Interviewer: The target is the Trp repressor from Gammaproteobacteria: MKRRSLEPLQPRAQAEEGLCRALLAMRDVGEMRAFLRDLCTPAEVEALVDRWSVVPHLLAGTPYREIHDLTAVSITTVGRVARYLNQGNGGYLAAAARAQQSRKPRRAADASIEPGLSCRAADAKAKPDKPRRAAQVRA

The starting antibody Fv, numbered sequentially along each chain, is: VH: QVQLVQSGAEVKKPGASVKVSCKASGYTFILAGIHWVRQAPGQGLEWMGWINAYYDITNYAQKVQGRVTMTADTSTSTAYMDLRSLRSDDTAVYYCARSQDLLGIDVWGQGTTVTVSS VL: DIVMTQTPLSLSVTPGQPASISCKSSQSLLDFDGKSKLYWYLQKPGQPPQLLIYEASNRFSGVPDRFSGSGSGTDFTLKISRVEAEDVGIYYCMQYLQFTLTFGQGTKVEIK

The predicted pose of the binder on its target:
């Protein structure tokens, strides 16, 4: 919030950790969706969804043009996600590895409205196939 | 270690259907793509389509559009290709193949021979 | 569709001699990341294809250094500096710039 004239008591890193802990406290997709929708504007949620939706396509070796066609995410955004997947902080890889551990059978109703847009509880066992993606990706 | 093991050879009559399975092991199944490629006797390689198991999204070659369905069962790490209304020119070896990252297609199954004869 | 044209379609090579295979695409395979999405495969007799070269010039893990790929855009070359008996088979180039994926016609390499 920017209307305050006061400096926040906590350093920025401690405030960020607090948000991370709140995210980790969510128990299922329903709670996480509600929290993200309270925390973010609709445009912010859409941007987050766009970025995440590209990650499994990149890991699967999907051509960039096809990712754009499949997701409607701009080529510029596809390229940026690819760069962070390769040379970022490892967060995309960690999340992707855990998505396999939390695999939910695709439900017909959910799948019909969320082609790659669903949030998932992913914190189970990780089995990353491509730990070196950040070094070799075509971005 | 990474393997794609396909179902056995099939002999079919024109008009029938065939469903080929492709069991994956040694990697995180939903994070890689699966392509299907066939090779008629004495001929080259022909791409048939692709599936992304994470999204359950497919793309089919125009030549087989309407006759093919590709699916994936993430609980068994198995991809399937169902080809319907078989014709004699569908006689081929059918391969599943994994795609990942910058490597493109890096692992191939052993192939499944499908023979269509009257 | 992107058409891939290989030449020659057949090679008969004395062991220890070099071999060269050309692959031309009907349009540029150069992608937004600056890489040409051209791949080389070897199909040995009775086996599925195996990856040799990815993105025009990178050898896949375990591929001997006598294999090298070069080229960019529309013109690509696979070279074998000294052909060995185990190199017999059919070589394919493939574009992975877009779906539909397309392959060259194949080049059969035999030992004479």
């Amino acid at each position: 919030m920017k209307r305050r004239s006061l400096e926040p008591l906590q350093p920025r890193a401690q405030a960020e950790e607090g948000l991370c802990r709140a995210l980790l406290a969510m128990r299922d997709v329903g709670e996480m969706r509600a929290f993200l929708r309270d925390l973010c504007t609709p445009a912010e949620v859409e941007a987050l969804v766009d970025r995440w939706s590209v990650v499994p396509h990149l890991l699967a070796g999907t051509p960039y043009r096809e990712i754009h066609d499949l997701t409607a995410v701009s080529i510029t955004t596809v390229g940026r996600v690819a760069r962070y997947l390769n040379q970022g902080n490892g967060g995309y890889l960690a999340a992707a590895a855990r998505a396999q551990q939390s695999r939910k059978p695709r439900r017909a109703a959910d799948a019909s409205i969320e082609p790659g847009l669903s949030c998932r509880a992913a914190d189970a066992k990780a089995k990353p196939d491509k730990p070196r993606r950040a070094a070799q990706v075509r971005a | 270690q990474v393997q794609l093991v396909q179902s056995g050879a099939e002999v079919k009559k024109p008009g029938a259907s065939v469903k080929v399975s492709c069991k994956a092991s040694g990697y995180t199944f939903i994070l890689a793509g699966i392509h299907w490629v066939r090779q008629a006797p004495g001929q080259g390689l022909e791409w048939m389509g692709w599936i992304n198991a994470y999204y359950d999204i497919t793309n089919y070659a125009q030549k087989v559009q309407g006759r093919v369905t590709m699916t994936a069962d993430t609980s068994t790490s198995t991809a399937y290709m169902d080809l319907r209304s078989l014709r004699s020119d569908d006689t081929a070896v059918y391969y599943c193949a994994r795609s990942q990252d910058l490597l493109g297609i890096d692992v191939w199954g052993q192939g499944t021979t499908v023979t269509v004869s009257s | 569709d992107i058409v891939m044209t290989q030449t020659p379609l057949s090679l008969s090579v004395t062991p220890g001699q070099p071999a060269s295979i050309s692959c031309k695409s009907s349009q540029s395979l150069l992608d937004f990341d600056g890489k040409s999405k051209l791949y080389w495969y070897l199909q040995k007799p009775g086996q599925p294809p195996q990856l040799l070269i990815y993105e025009a010039s990178n050898r896949f893990s375990g591929v001997p250094d006598r294999f090298s790929g070069s080229g960019s855009g529309t013109d690509f070359t696979l070279k074998i500096s000294r052909v060995e008996a185990e190199d017999v088979g059919i070589y394919y180039c493939m574009q992975y710039l877009q779906f539909t994926l397309t392959f060259g016609q194949g080049t059969k390499v035999e030992i004479k």

Designer: All structures and outcomes here are computed predictions, not measurements.

Interviewer: If heavy Y54->W + heavy D101->R were made, would predicted binding suffer?

Designer: No, predicted binding improves, and this becomes the parent sequence. Heavy Y54 rests against target P56, while the larger tryptophan also reaches target W52, A96 and Q100. Heavy R101 keeps the backbone hydrogen bond to target L59 and adds contact with target L58, L59 and L85, plausibly through its long aliphatic stem. Heavy N52 loses its hydrogen bond to target H57. Either mutation could supply the gain.

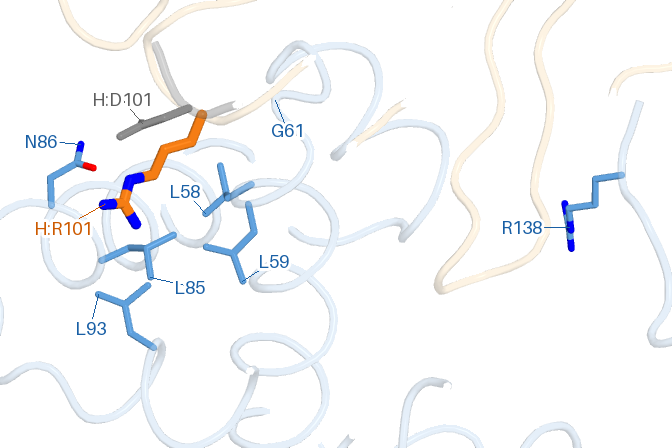
Heavy D101->R near target L58, L59 and L85, with the old side chain gray, the new one orange and target residues blue. Dashes in these pictures mark polar contacts in a single prediction; the discussion ignores those that don't recur across predictions.

Interviewer: What is heavy R101->F expected to do to target engagement?

Designer: It is predicted to strengthen it, so the mutation is carried forward. Phenylalanine preserves the backbone bond and leucine contacts, and extends to target A82 and N86. This largely nonpolar patch seems to suit an aromatic ring better than a charged tip.

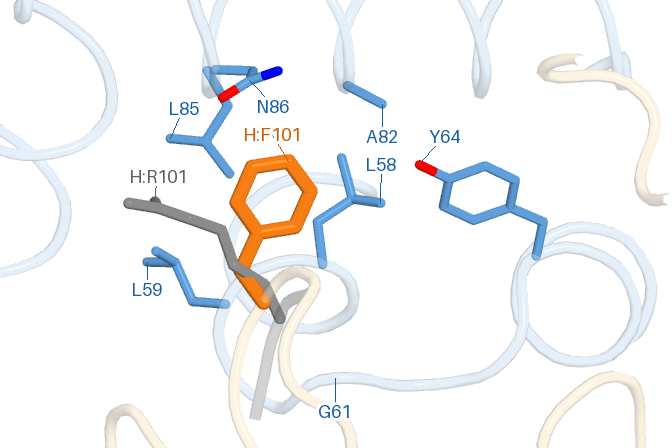
Heavy R101->F among target L58, L59, A82, L85 and N86.

Interviewer: So if I introduce heavy G33->Y + heavy I57->Y, does modelled binding go down?

Designer: Yes, predicted binding drops sharply. Heavy Y57 settles against target L70, which isoleucine only grazes. Heavy Y33 touches target A60 but loses glycine's backbone hydrogen bond to it, and heavy W50 and W54 lose contact with target T62 and W52, respectively. Crowding at heavy 33 is plausible, though the pair doesn't isolate it.

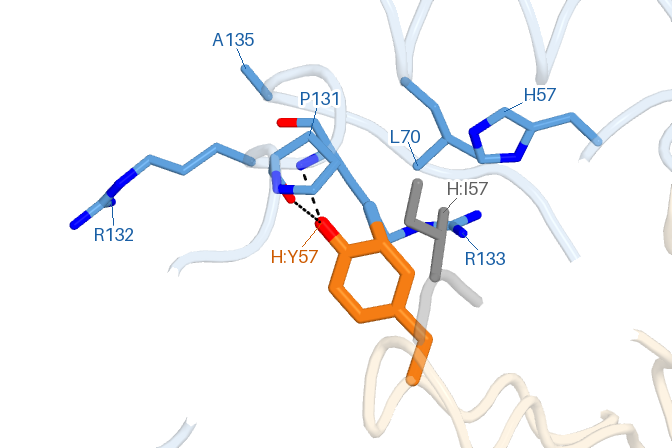
Heavy I57->Y beside target H57 and L70.

Interviewer: Is the heavy D56->N variant predicted to bind more weakly than the parent sequence, or more strongly?

Designer: Probably neither, so aspartate stays. It contacts target R132, whereas asparagine has no steady partner. That contact apparently contributes little, despite the opposite charges.

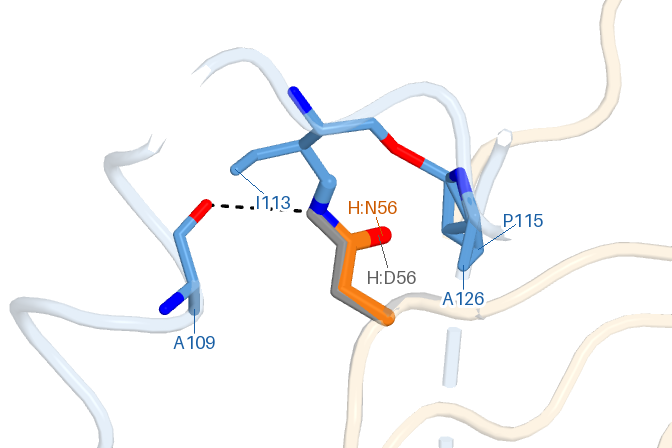
Heavy D56->N with target I113 and P115, the old binder overlaid on the new pose.

Interviewer: Would computed binding suffer with heavy N52->W + light D31->V?

Designer: Yes, it is predicted to suffer greatly. Both turn glancing contacts into closer ones: heavy W52 against target P56, H57 and A60, and light V31 against target Y64. But the pose shifts, heavy L31 loses its backbone bond to target A60, and heavy W54 leaves target W52. The added bulk may displace its neighbours.

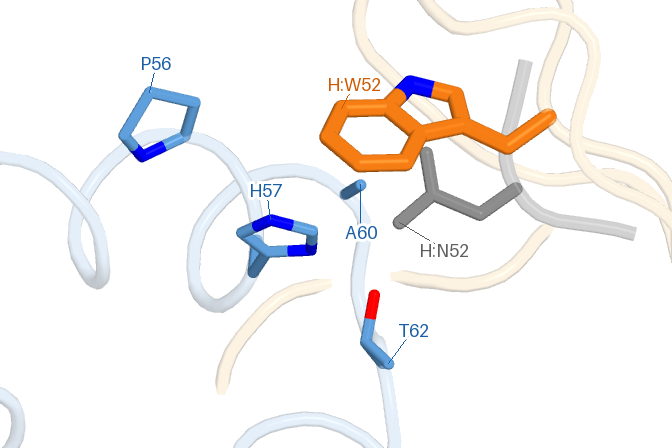
Heavy N52->W near target P56, H57, A60 and T62.

Interviewer: Predict the consequence of light Q27->Y + light Y96->Q.

Designer: Much weaker engagement is expected. Light 27 gives up only a faint touch on target R65. Light Q96 still hydrogen-bonds to the backbone of target G61, but the ring's packing against target G61 and P63 is gone. That suggests the bond alone cannot replace tyrosine, although both mutations may contribute.

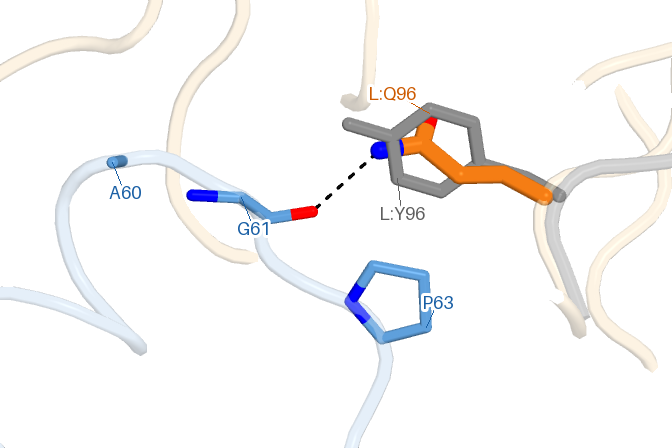
Light Y96->Q beside target A60, G61 and P63.

Interviewer: If I introduce heavy F101->S + light D33->L, does predicted binding go down?

Designer: Yes, modelled binding falls steeply. Serine merely skims the patch that phenylalanine covers, and the backbone bond to target L59 disappears. Light L33 lies against target Y64 and G79 but cannot make aspartate's hydrogen bond to that tyrosine. I suspect the uncovered nonpolar patch, though the effects aren't separated.

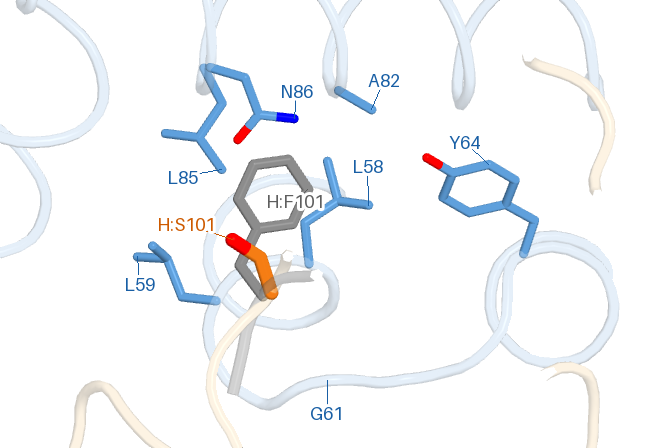
Heavy F101->S among target L58, L59, A82, L85 and N86.

Interviewer: Is heavy I57->L + light D33->F expected to be weaker or stronger than the parent sequence?

Designer: Roughly equal in the prediction, and neither is kept. Heavy L57 makes firmer contact with target L70, while light F33 stays against target Y64, trading the hydrogen bond for contact with target G79. Backbone bonds from heavy L31 and F101 to the target also go, as heavy W50 gains a bond to target A60. Gains and losses may cancel.

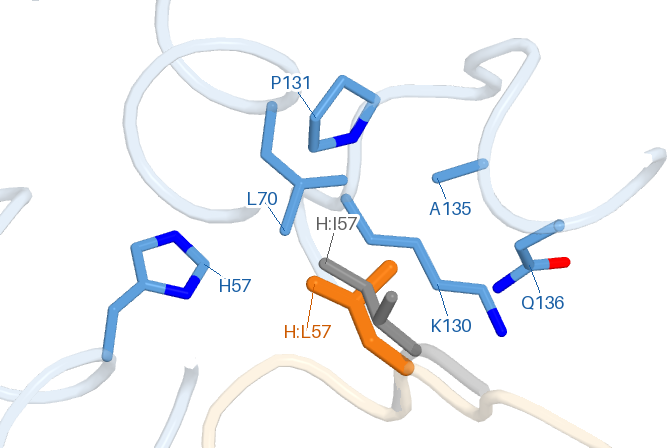
Heavy I57->L near target H57 and L70.

Interviewer: If heavy W50->L + heavy S99->I were made, would modelled binding suffer?

Designer: Yes, it is expected to weaken. Leucine only brushes target T62, where tryptophan sits closely. Isoleucine contacts target A60 and G61 but lacks the hydroxyl that bonds serine to the A60 backbone. Heavy G33 and F101 lose their backbone bonds too, so this stretch of the target seems to need well-placed polar partners.

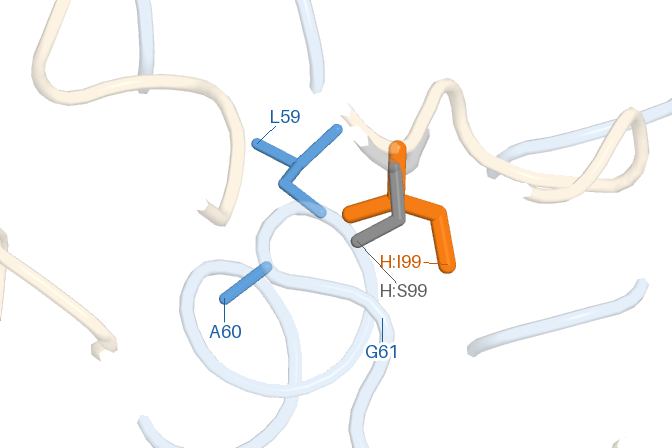
Heavy S99->I with target L59, A60 and G61, the old binder overlaid on the new pose.

Interviewer: What do you predict for heavy G33->E + heavy F101->Y?

Designer: Predicted engagement is far weaker. In the parent sequence, heavy G33 and F101 make backbone bonds to target A60 and L59, respectively. The variant cannot be placed reliably, so contacts don't explain the result, and tyrosine can't be judged separately.

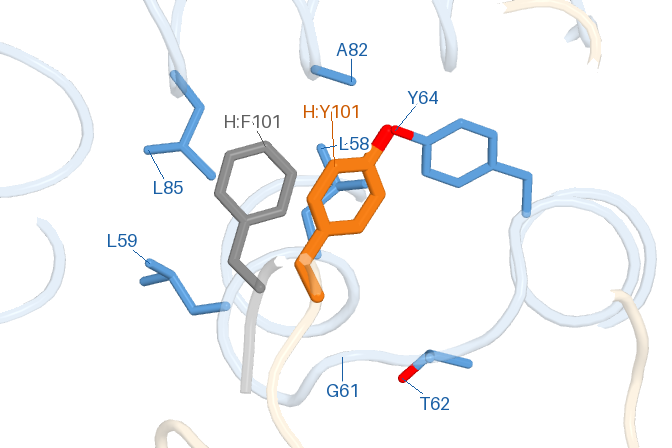
Heavy F101->Y near target L58, L59, A82 and L85, the variant overlaid on the parent's pose.

Interviewer: So if I introduce heavy D56->K, does computed binding go down?

Designer: No, predicted binding holds steady, and the parent sequence stands. Like asparagine, lysine loses target R132 and finds no lasting replacement. Even reversing the charge here seems to matter little.

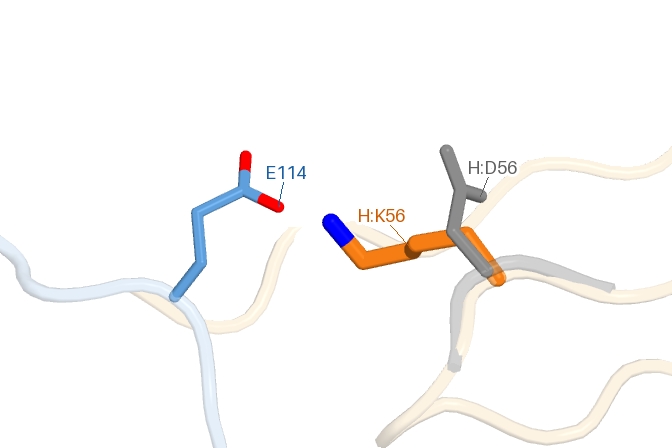
Heavy D56->K with target E114, the old binder overlaid on the new pose.

Interviewer: Is the heavy G33->Y + heavy Y55->M variant predicted to bind more weakly or more strongly?

Designer: Much more weakly, the prediction says. Heavy Y33 again forfeits the backbone bond to target A60. Methionine keeps contact with target H57 but loses heavy Y55's contact with target P56 and its hydrogen bond to the target S53 backbone. Either mutation could be costly.

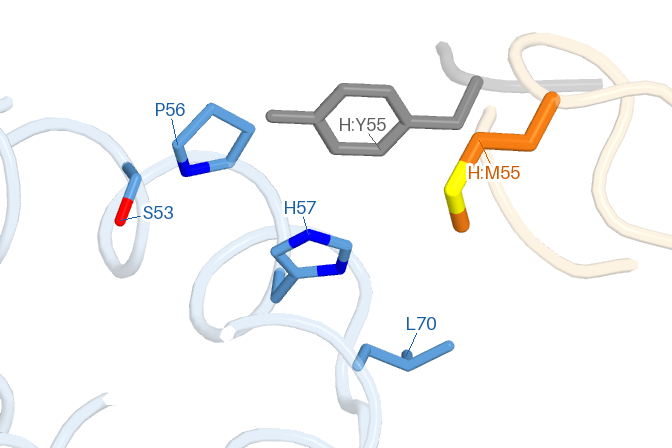
Heavy Y55->M beside target S53, P56 and H57.

Interviewer: Would predicted binding suffer with heavy A53->P + light T100->P?

Designer: No, computed binding improves, making this the parent sequence. Neither position has steady target contact before or after. Elsewhere, heavy W50 gains a hydrogen bond to the target A60 backbone, heavy N52 closes onto that alanine, and heavy N59 bonds to target E66, while heavy L31 loses its backbone bond. Proline restricts backbone motion, so one or both may hold a loop in a favorable shape.

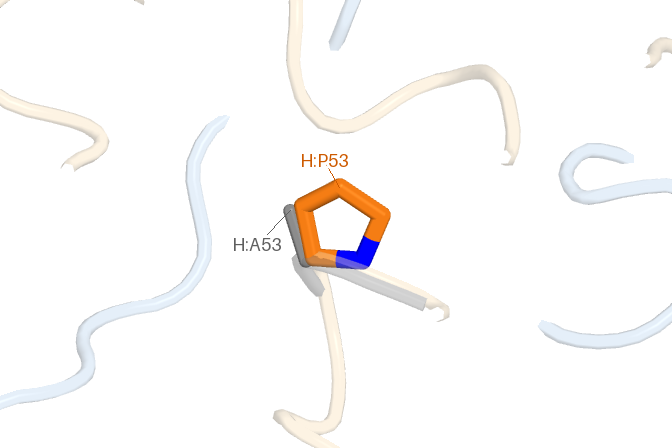
Heavy A53->P, the old binder overlaid on the new pose, with no target residue close enough to draw.

Interviewer: What is the consequence of light N58->D + light Y96->S?

Designer: Engagement is expected to weaken. Light 58 has no steady target contact in either form. Light S96 only grazes target P63, losing tyrosine's packing and its bond to target G61, and the new bonds from heavy W50 and N59 vanish. Light L97 and F99 gain interactions with target R65 and E66, apparently too little to compensate.

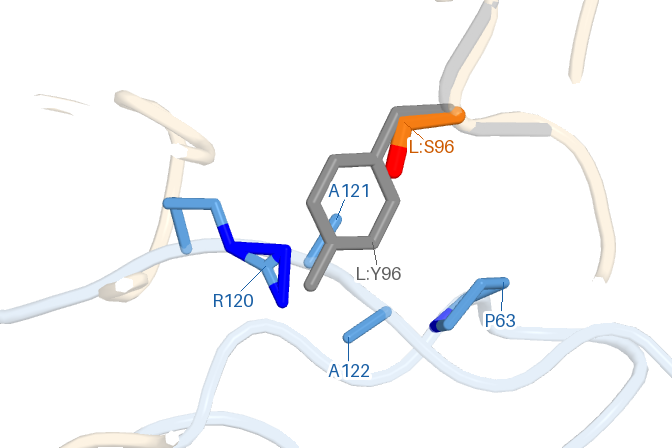
Light Y96->S near target P63, the old binder overlaid on the new pose.

Interviewer: Which design comes out best overall?

Designer: The one carrying heavy A53->P + heavy Y54->W + heavy D101->F + light T100->P. It is predicted to bind far better than the start, with a confidently modelled interface.

Its sequence is: VH: QVQLVQSGAEVKKPGASVKVSCKASGYTFILAGIHWVRQAPGQGLEWMGWINPWYDITNYAQKVQGRVTMTADTSTSTAYMDLRSLRSDDTAVYYCARSQFLLGIDVWGQGTTVTVSS VL: DIVMTQTPLSLSVTPGQPASISCKSSQSLLDFDGKSKLYWYLQKPGQPPQLLIYEASNRFSGVPDRFSGSGSGTDFTLKISRVEAEDVGIYYCMQYLQFPLTFGQGTKVEIK

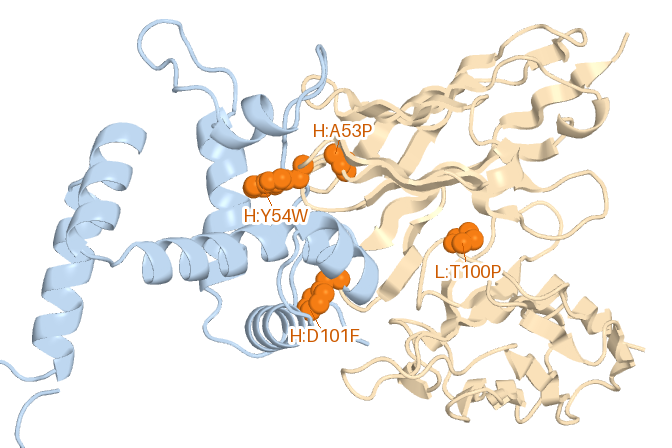
The whole final complex, with the target pale blue, the binder pale orange and side chains that differ from the start as orange spheres.

Interviewer: What does this target want from a binder?

Designer: The predictions favor hydrogen bonds to the backbone of target L59, A60 and G61, surrounded by aromatic packing. Heavy G33, W50, S99 and F101 and light Y96 supply those bonds. The clearest single preference is phenylalanine over arginine at heavy 101, against target L58, A82 and L85.

Paired mutations suggest keeping heavy W54 and Y55 around target P56, light Y96 over target G61 and P63, and the prolines at heavy 53 and light 100. In the model, light D31, F32 and D33 also surround target Y64, and light F99 covers target P63 and E66.

Heavy 56 tolerates changes of charge. The predictions argue against bulk at heavy 33, 52 and 99, and against removing the rings at heavy 50, 55 and 101 or light 96, though each of those warnings comes from variants with a second mutation.